A minibinder against bacterial glutathione peroxidase

A cysteine, the residue with which bacterial glutathione peroxidases reduce peroxides, lay in a loop of the target site, near a phenylalanine and a tryptophan. The binder was a 66-residue miniprotein.

Target sequence: MSNFYDLSAQTIDGQMVPLSQYKGKVALVVNVASQCGFTPQYKGLEELYRQYRDRGLVILGFPSNDFGAQEPGTAEQIKQFCTSRYDVDFDLFAKIKVKGTEKAEVYRYLTETLKQEVQWNFNKFLVDREGNVTKYYPSTVAPNNSKLIQDLEAML

Starting binder: QETAKEILKRLIDKGLSLEEIRKELLRSVEERGDEADADLRNLAAAAKNPPRFDIPLAEFKNWLEQ

All structures and outcomes here were computed, and none came from an assay. Each round made one edit to the template, meaning the best design so far, and was judged against it.

Round 1. The binder's Pro56, a loop residue resting against the target's Trp120, was changed to Ile. Introducing this edit was predicted to lower binding. The variant had no reliable placement on the target. Proline probably both stiffened the loop and offered a ring to the indole, a pairing that isoleucine could not reproduce.

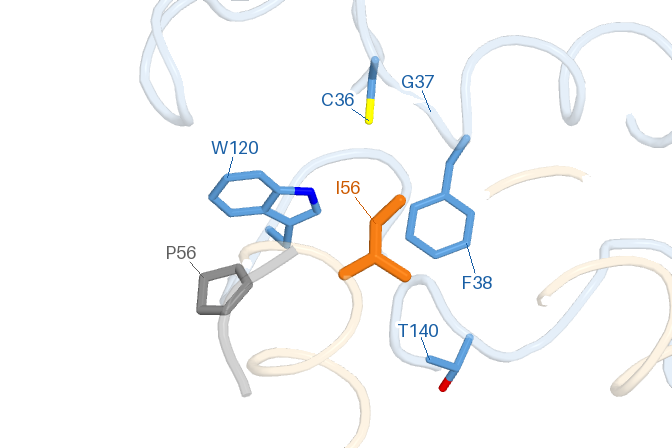
Pro56 to Ile, laid onto the template's pose near target Phe38 and Trp120, with the old side chain gray, the new one orange and target residues blue. Here and below, any dashes link polar atoms that lie close in one sampled model; some don't hold up in repeat predictions, and the text doesn't count them.

Round 2. Gln66 to Glu altered the binder's last residue, which lay against the target's Pro138. What this did to predicted binding was leave it about as it was, and the template stood. Glu66 only grazed Tyr136 and Pro138, while binder Asp54 gained contact with Trp120. The chain end was probably exposed enough to tolerate a charge.

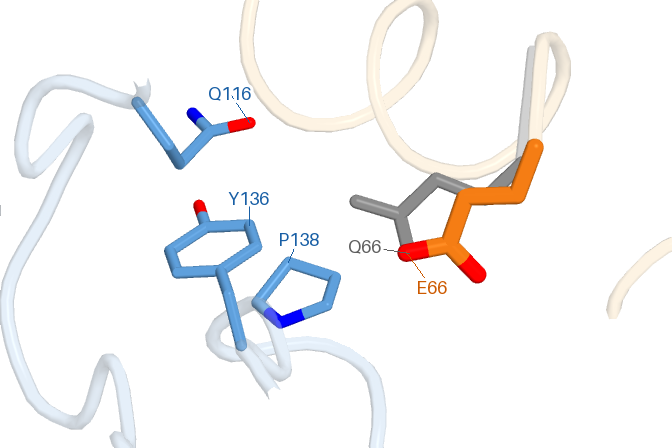
Gln66 to Glu, with target Gln116, Tyr136 and Pro138.

Round 3. Arg52 to Pro edited a binder loop that touched the target's Gln35 and Cys36 and made a backbone-to-backbone hydrogen bond with Gly37. Placed in the template, the edit seemed unfavorable to modelled binding. No dependable complex emerged. Proline lacks arginine's reach and an amide hydrogen, and it may have distorted the backbone pairing.

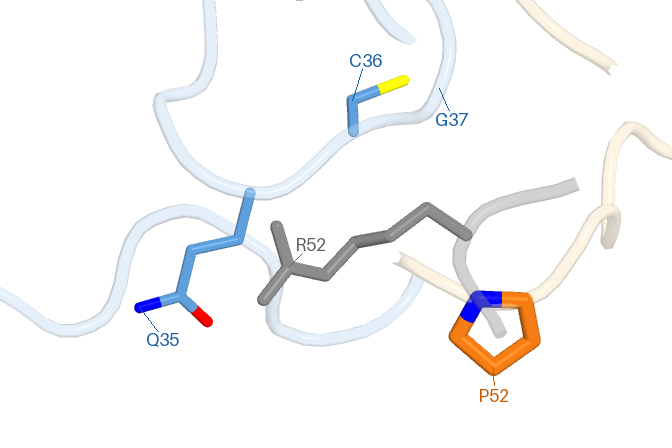
Arg52 to Pro, with target Gln35, Cys36 and Gly37.

Round 4. Ala46 to Gly removed a methyl group in the binder's third helix that sat against the target's Gly37 and Phe38. The edit was expected to reduce binding, and the binder's position became uncertain. Glycine presumably gave up a snug nonpolar contact and loosened the helix.

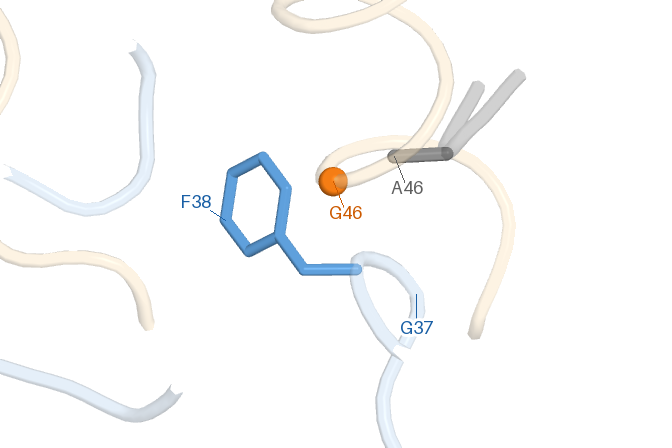
Ala46 to Gly, with target Gly37 and Phe38.

Round 5. Asn42 to Thr changed a residue in the same helix that touched the target's Phe38, Gln41 and Ala142, and hydrogen-bonded to Gln41 and the backbone of Ser139 and Thr140. Its computed effect was to weaken binding. No trustworthy arrangement was found. Threonine branches right beside the backbone, which may have crowded this spot or strained the helix.

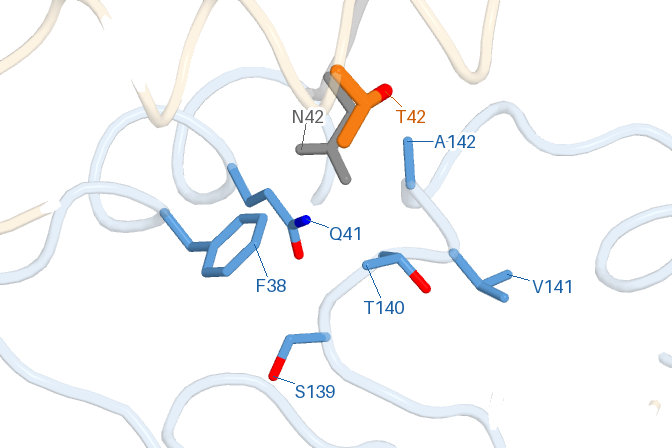
Asn42 to Thr, with target Phe38, Gln41, Ser139 and Thr140.

Round 6. Arg52 to Glu reversed the charge of the binder residue beside the target's Gln35, Cys36 and Gly37. In the predictions, this seemed to work against binding. The variant could not be placed with confidence. Since glutamate could still offer the backbone bond, arginine's side chain probably mattered in its own right.

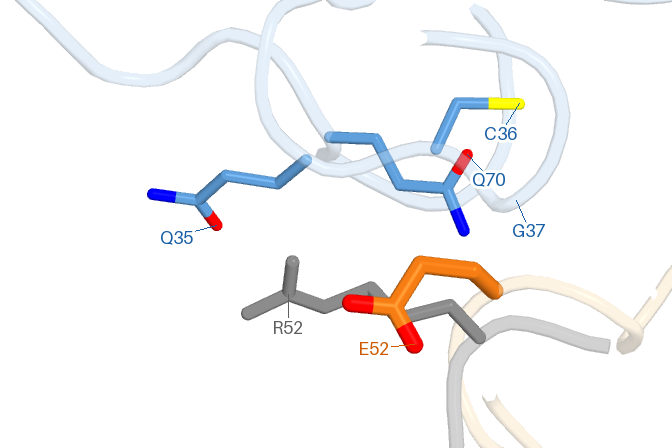
Arg52 to Glu, with target Gln35, Cys36, Gly37 and Gln70.

Round 7. Ala46 to Ile enlarged the binder side chain facing the target's Gly37 and Phe38. Introducing it lowered predicted binding and left the docking in doubt. Together with the glycine result, this suggested a close approach with room for a methyl group and little more.

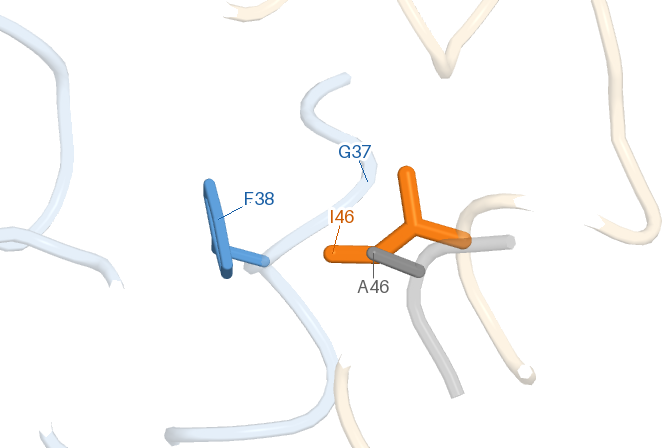
Ala46 to Ile, with target Gly37 and Phe38.

Round 8. Asp39 to Ser replaced a residue of the binder's third helix that hydrogen-bonded to the target's Asn145 and the backbone of Ala142. What this did to modelled binding was weaken it. No convincing complex remained. Serine, short and neutral, probably could not bridge those partners as the carboxylate had.

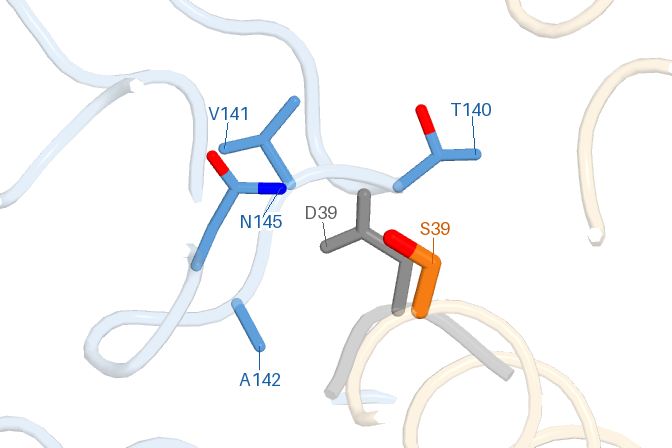
Asp39 to Ser, with target Thr140, Val141, Ala142 and Asn145.

Round 9. Asn42 to Ser shortened the binder residue that touched the target's Phe38 and Ala142 and bonded to Gln41, Ser139 and Thr140. The edit seemed favorable to predicted binding, and the variant became the template. Ser42 kept only the hydrogen bond to Gln41, so the contacts alone did not explain the gain. A small, unbranched side chain may have let the helix settle more comfortably than asparagine or threonine did.

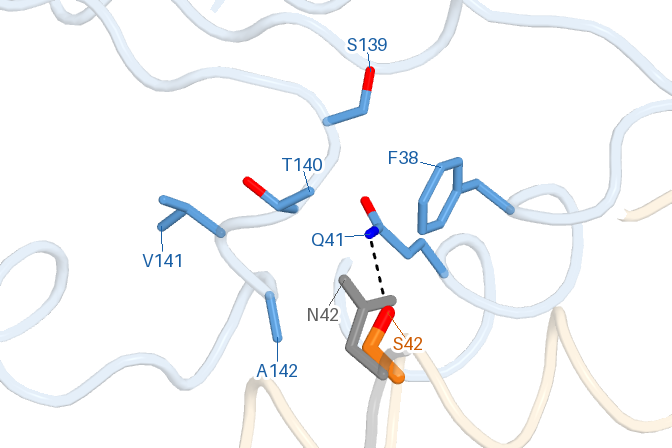
Asn42 to Ser, with target Phe38, Gln41, Ser139 and Thr140.

Round 10. Val29 to Phe altered the binder's second helix at a position with no lasting target contact. Introducing it was predicted to raise binding, and it was carried forward with Ser42. Phe29 also stayed off the target, but binder Arg52 gained a hydrogen bond to the backbone of Gln35 and lost contact with Cys36. The benefit was probably indirect, perhaps through packing within the binder.

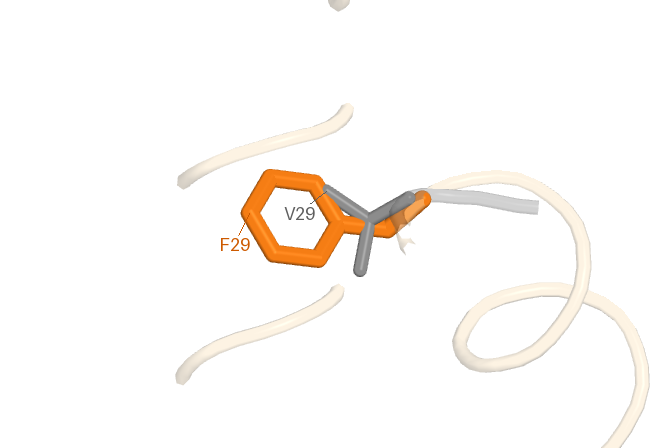
Val29 to Phe, with no target residue near enough to be drawn.

Round 11. Arg52 to Thr replaced a binder residue that now lay along the target's Gln35 and hydrogen-bonded to it, besides pairing with the Gly37 backbone. The computed effect was to weaken binding sharply. Thr52 touched Cys36 and bonded to the Gly37 backbone, and binder Asp54 met Trp120, but the Gln35 contacts vanished. Threonine was probably too short to replace them.

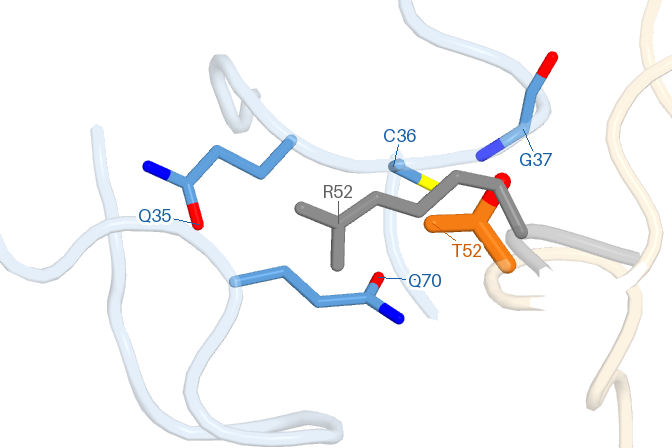
Arg52 to Thr, with target Gln35, Cys36, Gly37 and Gln70.

Round 12. Trp63 to Tyr changed the ring in the binder's fourth helix that covered the target's Pro138, Thr140 and Val141. This seemed highly favorable to modelled binding, and Tyr63 joined Ser42 and Phe29 in the template. Tyrosine covered the same residues. Elsewhere in the binder, Asp39 gained contact with Thr140 and Val141, and Leu43 with Thr140. Asp39 lost its packing against Asn145, as did Ile55 against Trp120 and Glu59 against Gln119. The smaller ring may have let the third helix sit closer to this target loop.

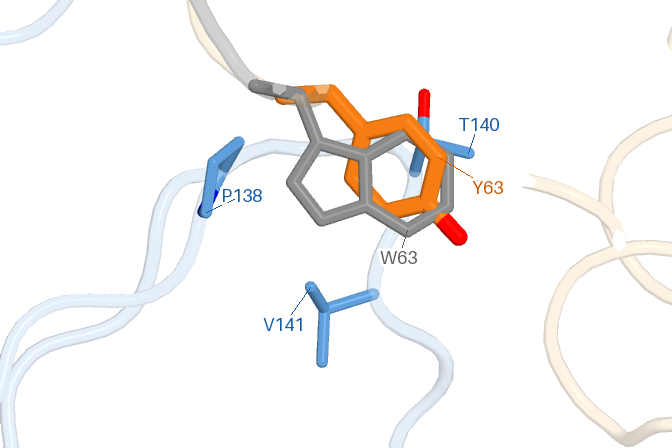
Trp63 to Tyr, with target Pro138, Thr140 and Val141.

Round 13. Glu59 to Tyr edited a residue of the binder's fourth helix that lay against the target's Trp120 and hydrogen-bonded to the side chain and backbone of Ser139. Introducing it was expected to lower binding greatly. The variant found no credible position. A bulky, neutral ring probably could neither fit there nor supply the carboxylate's hydrogen bonds.

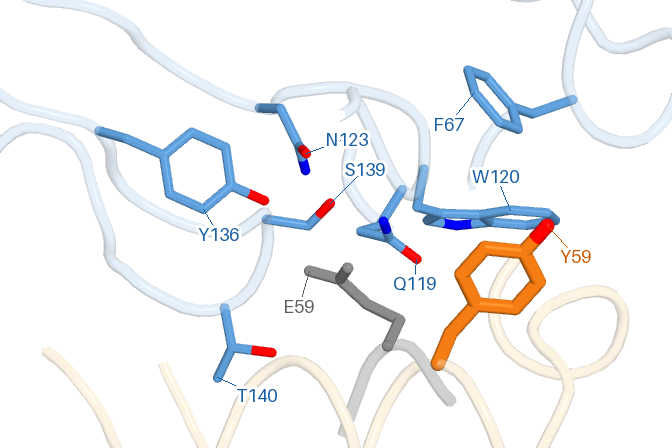
Glu59 to Tyr, laid onto the template's pose, with target Trp120, Asn123 and Ser139.

Round 14. Ile55 to Phe changed a binder loop residue that leaned on the target's Phe38. What this did to predicted binding was weaken it. Phe55 reached Gly37 and Trp120 as well as Phe38, so wider contact did not bring a better outcome. The rigid ring may have crowded the loop.

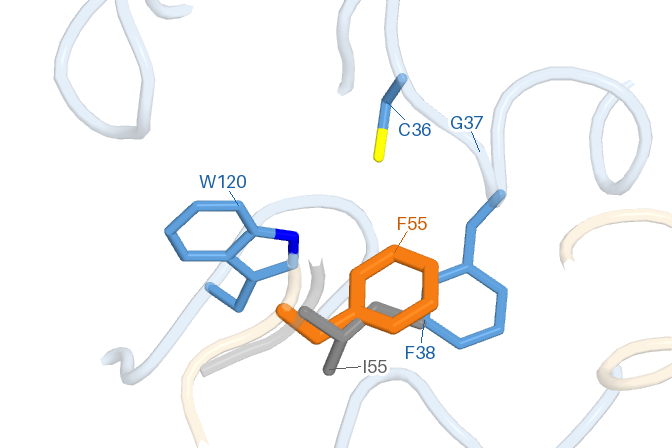
Ile55 to Phe, with target Gly37, Phe38 and Trp120.

Round 15. Asp39 to Glu lengthened the binder side chain that touched the target's Thr140 and Val141 and bonded to Asn145 and the Ala142 backbone. The edit seemed strongly unfavorable to computed binding, and no reliable complex formed. With serine also faring worse, the site appeared to need a carboxylate at aspartate's exact reach.

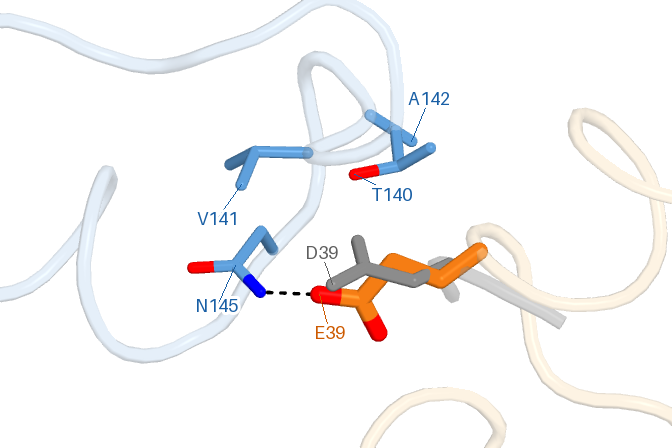
Asp39 to Glu, with target Thr140, Val141, Ala142 and Asn145.

Round 16. Arg52 to Asp put a short acid in place of the binder residue bonded to the backbones of the target's Gln35 and Gly37. Introducing it was predicted to lower binding. Asp52 kept only the Gly37 backbone bond. Binder Asp39 traded packing against Thr140 for Asn145, and Gln66 lost a hydrogen bond to Gln116. As with the other replacements here, losing arginine's long, positive side chain was the likely cost.

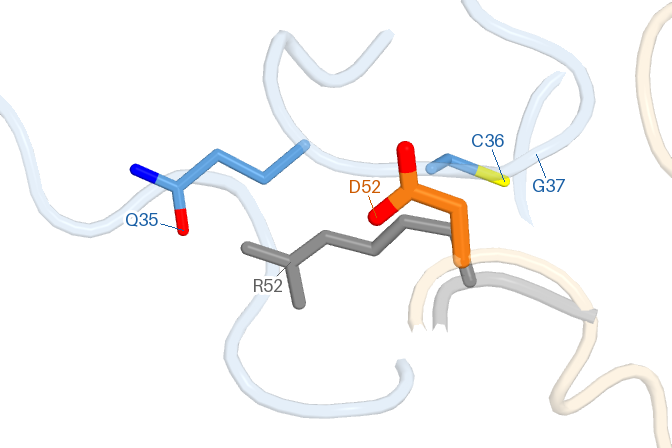
Arg52 to Asp, with target Gln35, Cys36 and Gly37.

The best design was the template from round 12, carrying Val29 to Phe, Asn42 to Ser and Trp63 to Tyr. Its interface was modelled with confidence, and its predicted binding was far better than that of the start.

Final binder: QETAKEILKRLIDKGLSLEEIRKELLRSFEERGDEADADLRSLAAAAKNPPRFDIPLAEFKNYLEQ

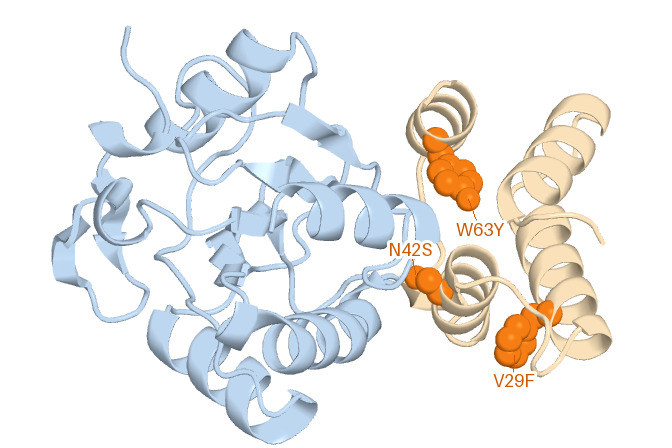
The final complex, with the target pale blue, the binder pale orange and the side chains that differ from the start as orange spheres.

Against this target, the predictions favored precise fit over added bulk. Along the target's Pro138 to Asn145 stretch, they favored binder Asp39 for hydrogen bonds to Ala142 and Asn145, Glu59 for those to Ser139, and tyrosine over tryptophan at 63. Near the target's cysteine, they favored Arg52 along Gln35, Ala46 and Ile55 against Phe38, and a small, unbranched Ser42 bonded to Gln41. Pro56 suited the target's Trp120, Phe29 appeared to help from outside the interface, and position 66 accepted either glutamine or glutamate. The predictions disfavored branching at 42, a size change at 46, a shorter or longer side chain at 39, aromatic rings at 55 or 59, isoleucine at 56, and every tested replacement of Arg52.